Q: The target is an acyl carrier protein from Ekhidna, with the sequence MDKTKIQSELLDIIDAYLPDEIDPSNITFDQHLINDLKINSVHIVDIILDIEEQFGITIEDESIGKINTVGDALELVQSRISK

The starting binder, a 94-residue minibinder, is SNLYKVARRPFRRIVKIIFYDIANHDDVPDDIRELAEELYDAVEDDDFDLDEVKDLTEELKEAIEDEEDDFFIGLKIGLEELADLLEESIEENQ

Modelled complex:
């Protein structure tokens, strides 16, 4: 799967959980999912579940604490798909 | 989703995110931090007790009820949704 397509699909997943005040066109990879994008903890799990379904991958429970930024999520997805 | 009705793993994932969010925030009172630790410990086993986890979730919600900082407002929303999902799961398994 193309790296640009992975990024686009990941951002579409995240966009579904953004609060109204956050403009999805301004998202950068260094932004924190909770602190900057204001996504609550239940929705973080919903994002992880949507990622697993969308990309056909499994994210281990041990990896969840490592997903803090948009870039962290992108790197994780890319590494799991490359297998 | 039906996963919350038949599995404990989504709840453990939510609790872990809440715990790490609290653990990484500098200005958390000790009693709130201790409740987060209890909740984390309560979900450690794959077959954890849903009622115990719900009770601890409600205790943590009550402990942050009067906090007005943006961090605690967001945490409150997440805890409320977790408690609702736990209650739904408990009712489905009775």
């Amino acid at each position: 799967m193309d790296k640009t397509k992975i990024q686009s699909e990941l951002l579409d997943i995240i966009d579904a959980y953004l609060p109204d005040e956050i403009d999805p066109s301004n998202i950068t990879f260094d932004q924190h999912l909770i602190n900057d994008l204001k996504i609550n903890s239940v929705h973080i799990v919903d994002i992880i579940l949507d990622i697993e379904e969308q990309f056909g991958i499994t994210i281990e429970d041990e990896s969840i604490g490592k997903i803090n930024t948009v870039g962290d999520a992108l790197e994780l997805v890319q590494s799991r798909i490359s297998k | 989703s039906n996963l919350y009705k038949v599995a404990r793993r989504p709840f453990r994932r939510i609790v872990k995110i809440i715990f790490y969010d609290i653990a990484n925030h500098d200005d958390v009172p000790d009693d709130i931090r201790e409740l987060a630790e209890e909740l984390y410990d309560a979900v450690e086993d794959d077959d954890f007790d849903l009622d115990e986890v719900k009770d601890l979730t409600e205790e943590l919600k009550e402990a942050i009820e009067d906090e007005e900082d943006d961090f605690f407002i967001g945490l409150k929303i997440g805890l409320e949704e977790l408690a609702d999902l736990l209650e739904e799961s408990i009712e489905e398994n009775q």

Where do they meet?

A: The target offers a hydrophobic helical face, including Val42, Ile44, Val45, Leu49 and Ile64, bordered by acidic Asp46, Glu52 and Asp61. The binder lays its second helix across it, flanked by its first and fifth. All structures and binding outcomes here are computational estimates, and none has been measured.

Q: With the starting design as the reference, what does mutating the binder's leucine 82 to histidine do?

A: The mutant ranks lower. Leu82, in the fifth helix, only grazes the target's Val42, and with histidine the complex cannot be modelled reliably. A polar ring may disturb the binder's own packing.

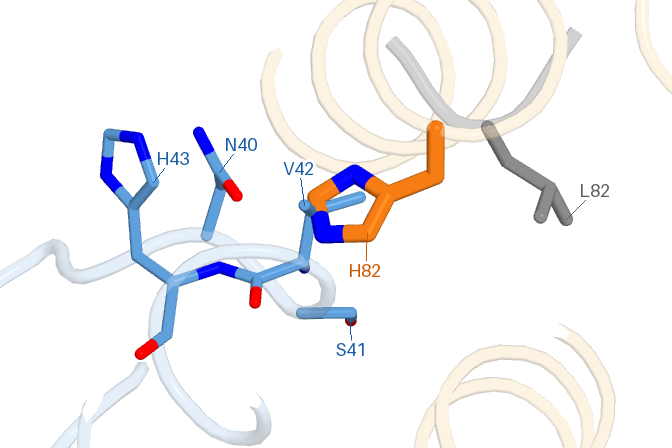
Leucine 82 to histidine, overlaid on the earlier pose near target Asn40 to His43, with the old side chain gray, the new one orange and target residues blue. Throughout, dashed lines are the polar contacts of just the one model drawn; the text follows the consensus of the predictions, so the two can differ.

Q: What about leucine 3 to tyrosine, isoleucine 18 to arginine and glycine 78 to alanine together?

A: Predicted affinity decreases sharply. In the reference, Leu3 rests on the target's Leu49, Ile18 rests on Ser41, and Gly78 lies near Asn40 and Val42. The larger replacements may crowd the interface, but no dependable pose emerges and none can be singled out.

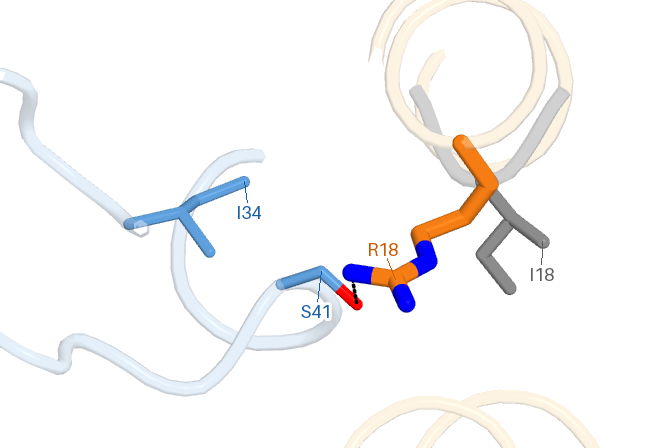
Isoleucine 18 to arginine, with target Ile34 and Ser41.

Q: And arginine 9 to phenylalanine, arginine 12 to methionine and glutamate 81 to arginine?

A: This set is predicted to be very harmful. Both arginines form salt bridges with the target's Asp61, while Glu81 hydrogen-bonds to Asn40 and touches Val42. The mutant's placement is uncertain, plausibly because polar anchors on both sides change at once.

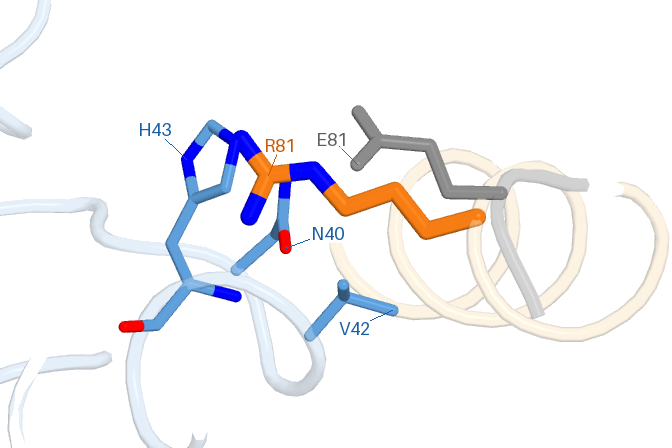
Glutamate 81 to arginine, overlaid on the earlier pose near target Asn40, Val42 and His43.

Q: How does leucine 85 to asparagine fare?

A: It ranks lower. Leu85 brushes the target's Val42, and the mutant has no trustworthy pose. Asparagine probably suits this hydrophobic spot poorly.

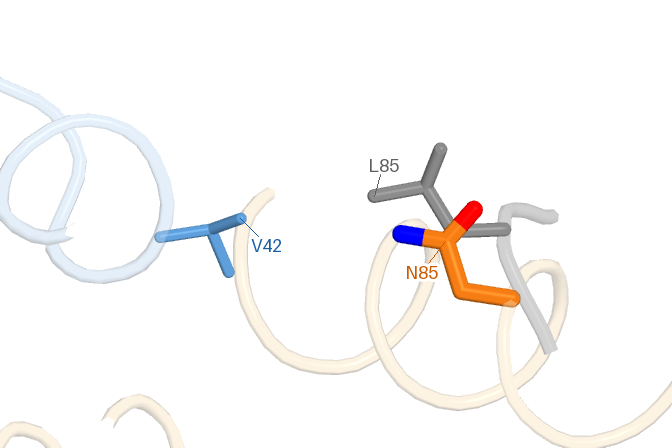
Leucine 85 to asparagine, beside target Val42.

Q: What happens with lysine 16 to isoleucine?

A: Predicted affinity increases greatly, and this mutant becomes the reference. Lys16, in the second helix, hardly reaches the target's Asp61, whereas isoleucine sits against both Asp61 and Ile64. Nonpolar packing seems worth more here than a loosely placed charge.

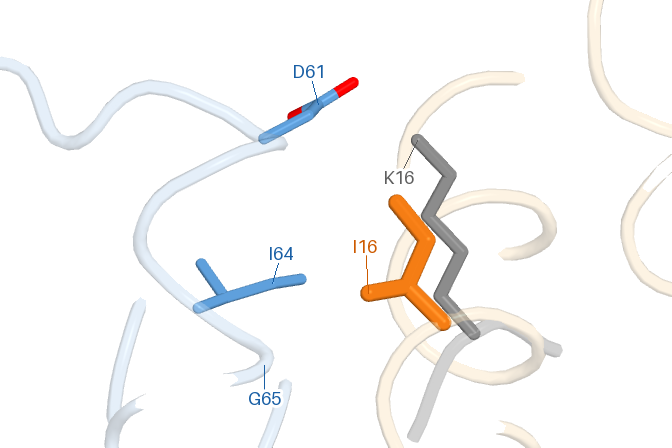
Lysine 16 to isoleucine, with target Asp61, Ile64 and Gly65.

Q: And aspartate 21 to asparagine?

A: The mutant ranks far lower. Both residues skim the target's Ile34, and asparagine also approaches Asn68. Elsewhere, the binder's Arg9 loses its hydrogen bond to the Ile59 backbone. The local contacts do not explain so large a drop.

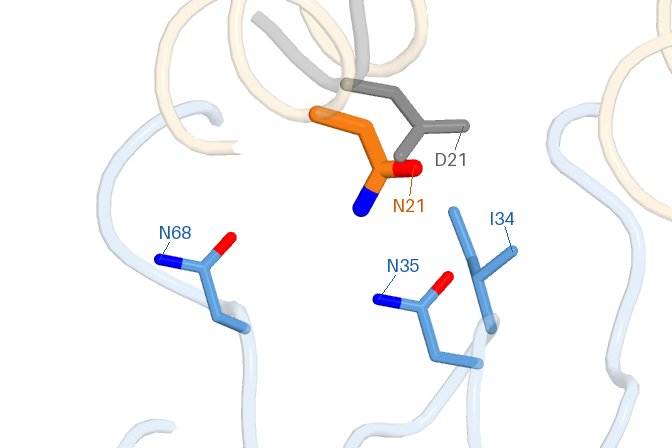
Aspartate 21 to asparagine, with target Ile34, Asn35 and Asn68.

Q: What does tyrosine 20 to glutamine do?

A: It is predicted to be harmful. Either side chain covers the target's Gly65, but the binder's Ile14 loses touch with Ser41, suggesting a small shift of the helix.

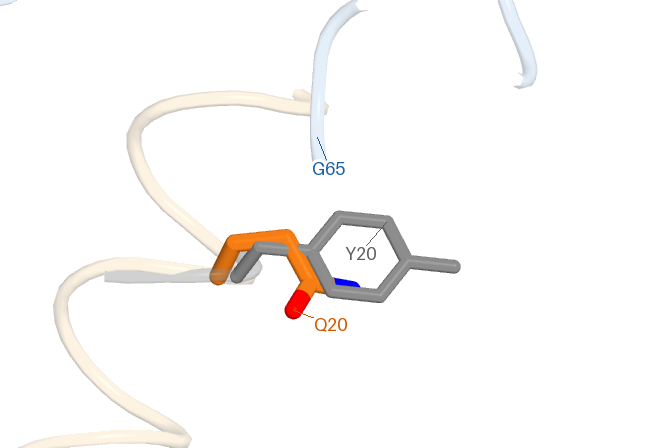
Tyrosine 20 to glutamine, beside target Gly65.

Q: Suppose arginine 13 to methionine, isoleucine 17 to valine and aspartate 21 to asparagine are combined?

A: The mutant ranks higher, and all three mutations enter the reference. Arg13 bonds with the target's Glu52, Asp61 and Ile59 backbone. Methionine gives that up, keeps Val45 and Ile64, and adds Ile48 and Leu49, while the binder's Arg9 takes over the Glu52 salt bridge.

Val17 keeps Ser41 and Ile44 but loses Ile64, Asn21 settles against Ile34, and the binder's Ile14 leaves Ser41. Methionine looks well suited to this greasy patch, but no mutation can be credited separately. Asn21, predicted to be very harmful alone, apparently depends on its neighbours.

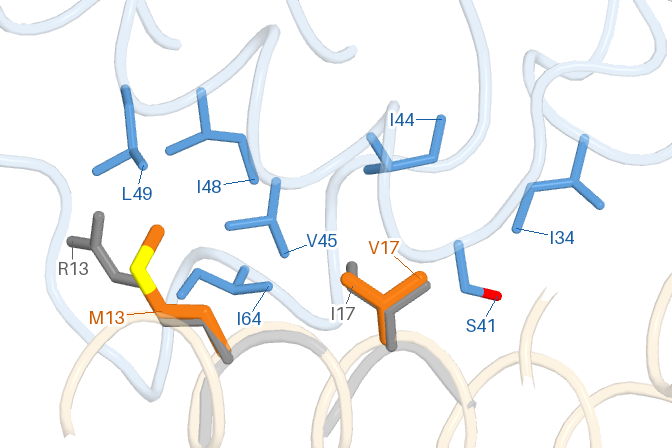
Arginine 13 to methionine and isoleucine 17 to valine, with target Ser41, Ile44, Val45, Ile48, Leu49 and Ile64.

Q: How about asparagine 24 to glutamine?

A: Predicted affinity is essentially unchanged, so the reference stays. Asn24 just reaches the target's Asn68, while the longer glutamine hydrogen-bonds to the Gly65 backbone. A bond at the rim may merely replace one with water.

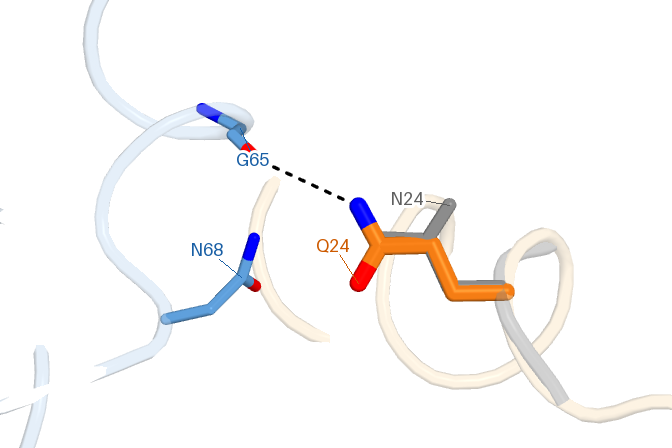
Asparagine 24 to glutamine, with target Gly65 and Asn68.

Q: And arginine 9 to glutamine, isoleucine 16 to valine and tyrosine 20 to aspartate?

A: Together they rank much lower. Gln9 loses the bonds to the target's Glu52 and Ile59 backbone, and Val16 loses Ile64, only grazing Asp61 and Gly65. Asp20 still meets Gly65, but brings negative charge toward an acidic surface. Any of these could contribute.

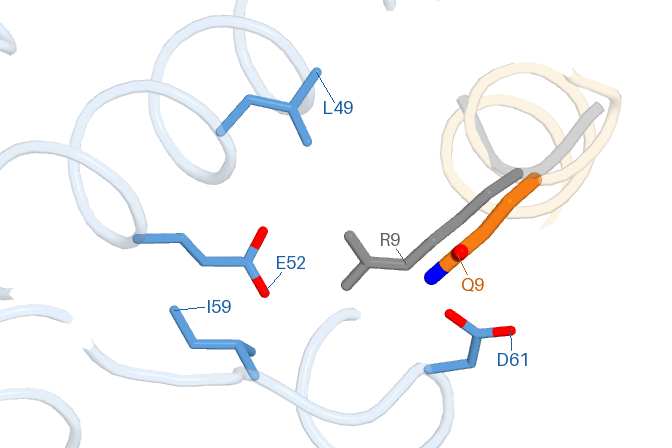
Arginine 9 to glutamine, with target Leu49, Glu52, Ile59 and Asp61.

Q: What comes of tyrosine 20 to threonine?

A: It is predicted to be harmless, without displacing the reference. Threonine covers the target's Gly65 as tyrosine does, so a ring seems unnecessary. That shared contact does not explain why glutamine fares worse.

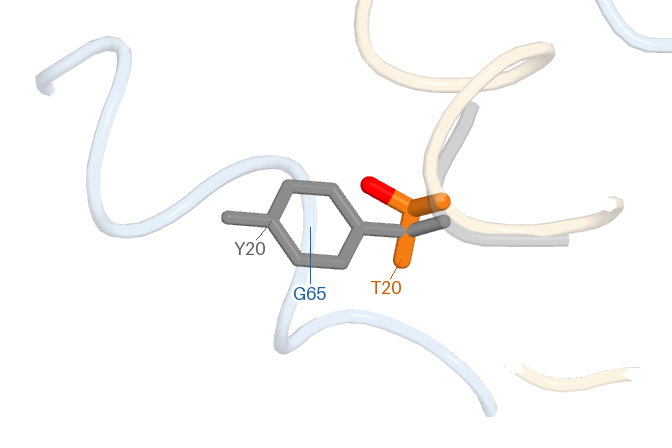
Tyrosine 20 to threonine, beside target Gly65.

Q: What about arginine 9 to lysine?

A: Predicted affinity decreases. Lysine keeps the charge, yet loses the target's Glu52 and Ile59 backbone and only skims Asp61. Arginine's longer reach and branched hydrogen-bonding tip probably let it hold both.

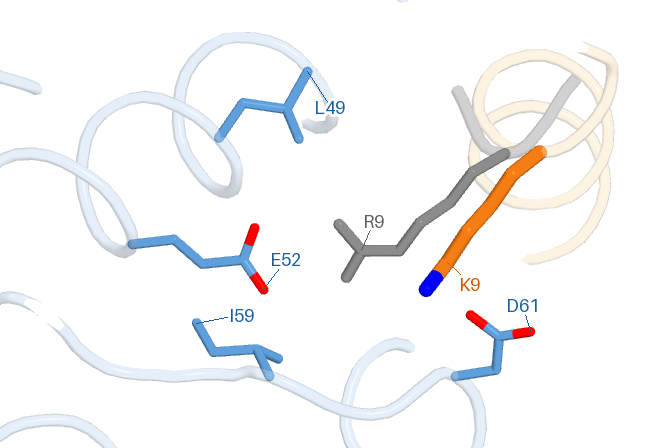
Arginine 9 to lysine, with target Leu49, Glu52, Ile59 and Asp61.

Q: And glutamate 44 to methionine, aspartate 69 to glutamate and alanine 83 to isoleucine?

A: The mutant ranks about level and is not carried forward. These binder positions, in the third helix, a loop and the fifth helix, make no lasting target contact before or after. The binder's Ile77 slips off the target's Asn40, at no evident cost.

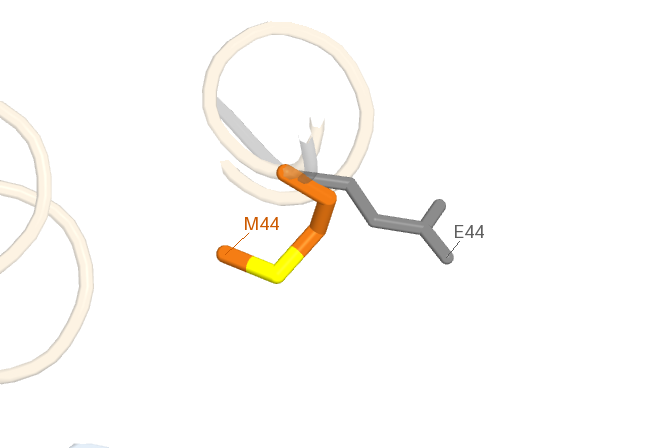
Glutamate 44 to methionine, with no target residue close enough to draw.

Q: How do tyrosine 4 to glutamate, isoleucine 16 to leucine and glutamate 81 to glutamine fare?

A: The combination is predicted to be harmful. Glu4 loses tyrosine's hydrogen bond to the target's Asp46 and may be repelled by it. Leu16 and Gln81 keep their predecessors' contacts, which casts suspicion on position 4 without isolating it.

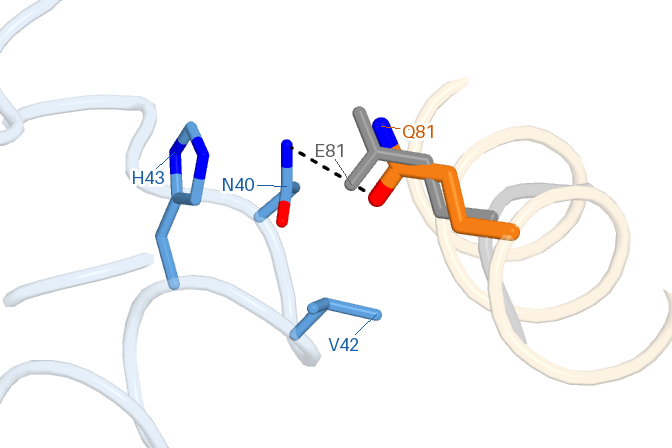
Glutamate 81 to glutamine, with target Asn40, Val42 and His43.

Q: What does glycine 74 to isoleucine do?

A: It ranks higher and becomes the reference. Gly74, in the fifth helix, has no stable target contact, but isoleucine reaches the loop residues Lys38 and Asn40. The binder's Asp70 also gains a salt bridge to Lys38. The side chain probably fills a gap and may steady the helix.

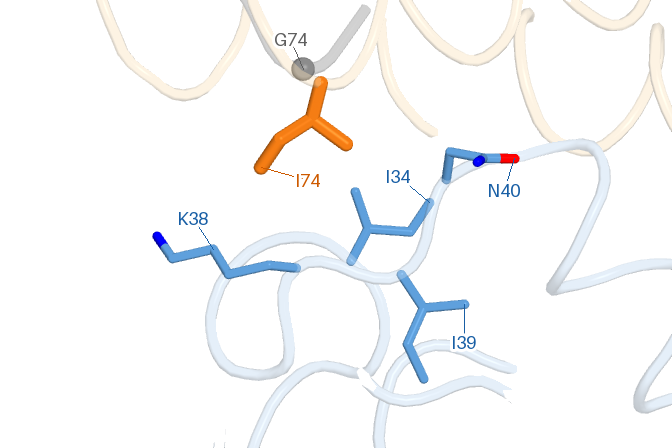
Glycine 74 to isoleucine, with target Ile34, Lys38, Ile39 and Asn40.

Q: And leucine 85 to phenylalanine?

A: Predicted affinity falls. Both residues lean on the target's Val42, but the binder's Leu3 loses Leu49 and Tyr4 loses Asp46. The ring may push the first helix aside. With asparagine also ranking lower, both size and hydrophobicity seem to matter.

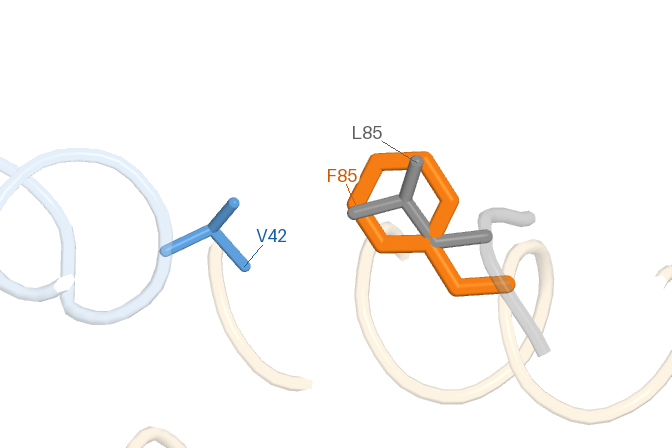
Leucine 85 to phenylalanine, beside target Val42.

Q: What about asparagine 24 to arginine?

A: The ranking hardly moves, and the reference stands. Where asparagine grazes the target's Asn68, arginine lies against it and hydrogen-bonds to it and to the Gly65 backbone. The binder's Ile74 also reaches Ile34. As with glutamine, extra bonds at the rim bring no predicted gain.

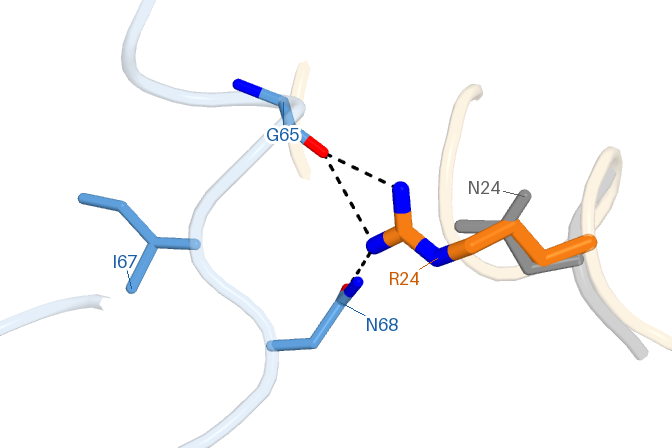
Asparagine 24 to arginine, with target Gly65, Ile67 and Asn68.

Q: Which design ranks highest overall?

A: The one carrying lysine 16 to isoleucine, arginine 13 to methionine, isoleucine 17 to valine, aspartate 21 to asparagine and glycine 74 to isoleucine. It ranks far above the start, with a confidently modelled interface. Its sequence is SNLYKVARRPFRMIVIVIFYNIANHDDVPDDIRELAEELYDAVEDDDFDLDEVKDLTEELKEAIEDEEDDFFIILKIGLEELADLLEESIEENQ

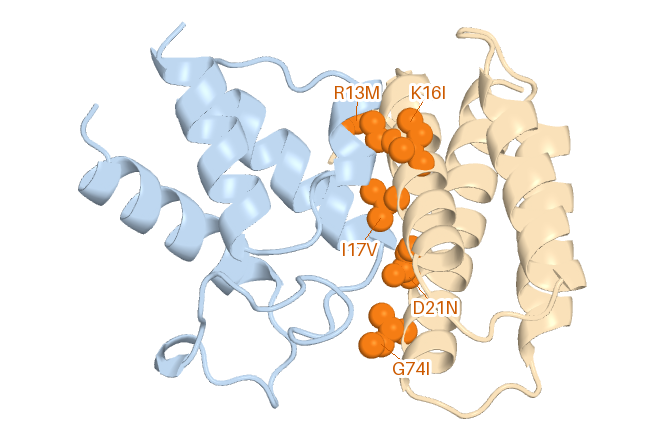
The final complex, with the target pale blue, the binder pale orange and side chains that differ from the start as orange spheres.

Q: What does this target want from a binder?

A: The predictions favor a nonpolar centre, with binder Met13, Ile14, Ile16 and Val17 covering the target's face from Ser41 to Leu49 and across to Ile64. On the acidic edge, they favor arginine at position 9, with Arg12 and Tyr4 also supplying bonds. On the other flank, they favor Ile74 against the Lys38 and Asn40 loop, where Glu81 also bonds, and leucines at 82 and 85 near Val42.

They disfavor shortening Arg9, histidine at 82, polar or bulky residues at 85, glutamine at 20, and Asn21 without its accompanying mutations. Extra hydrogen bonds from position 24 are predicted to add little.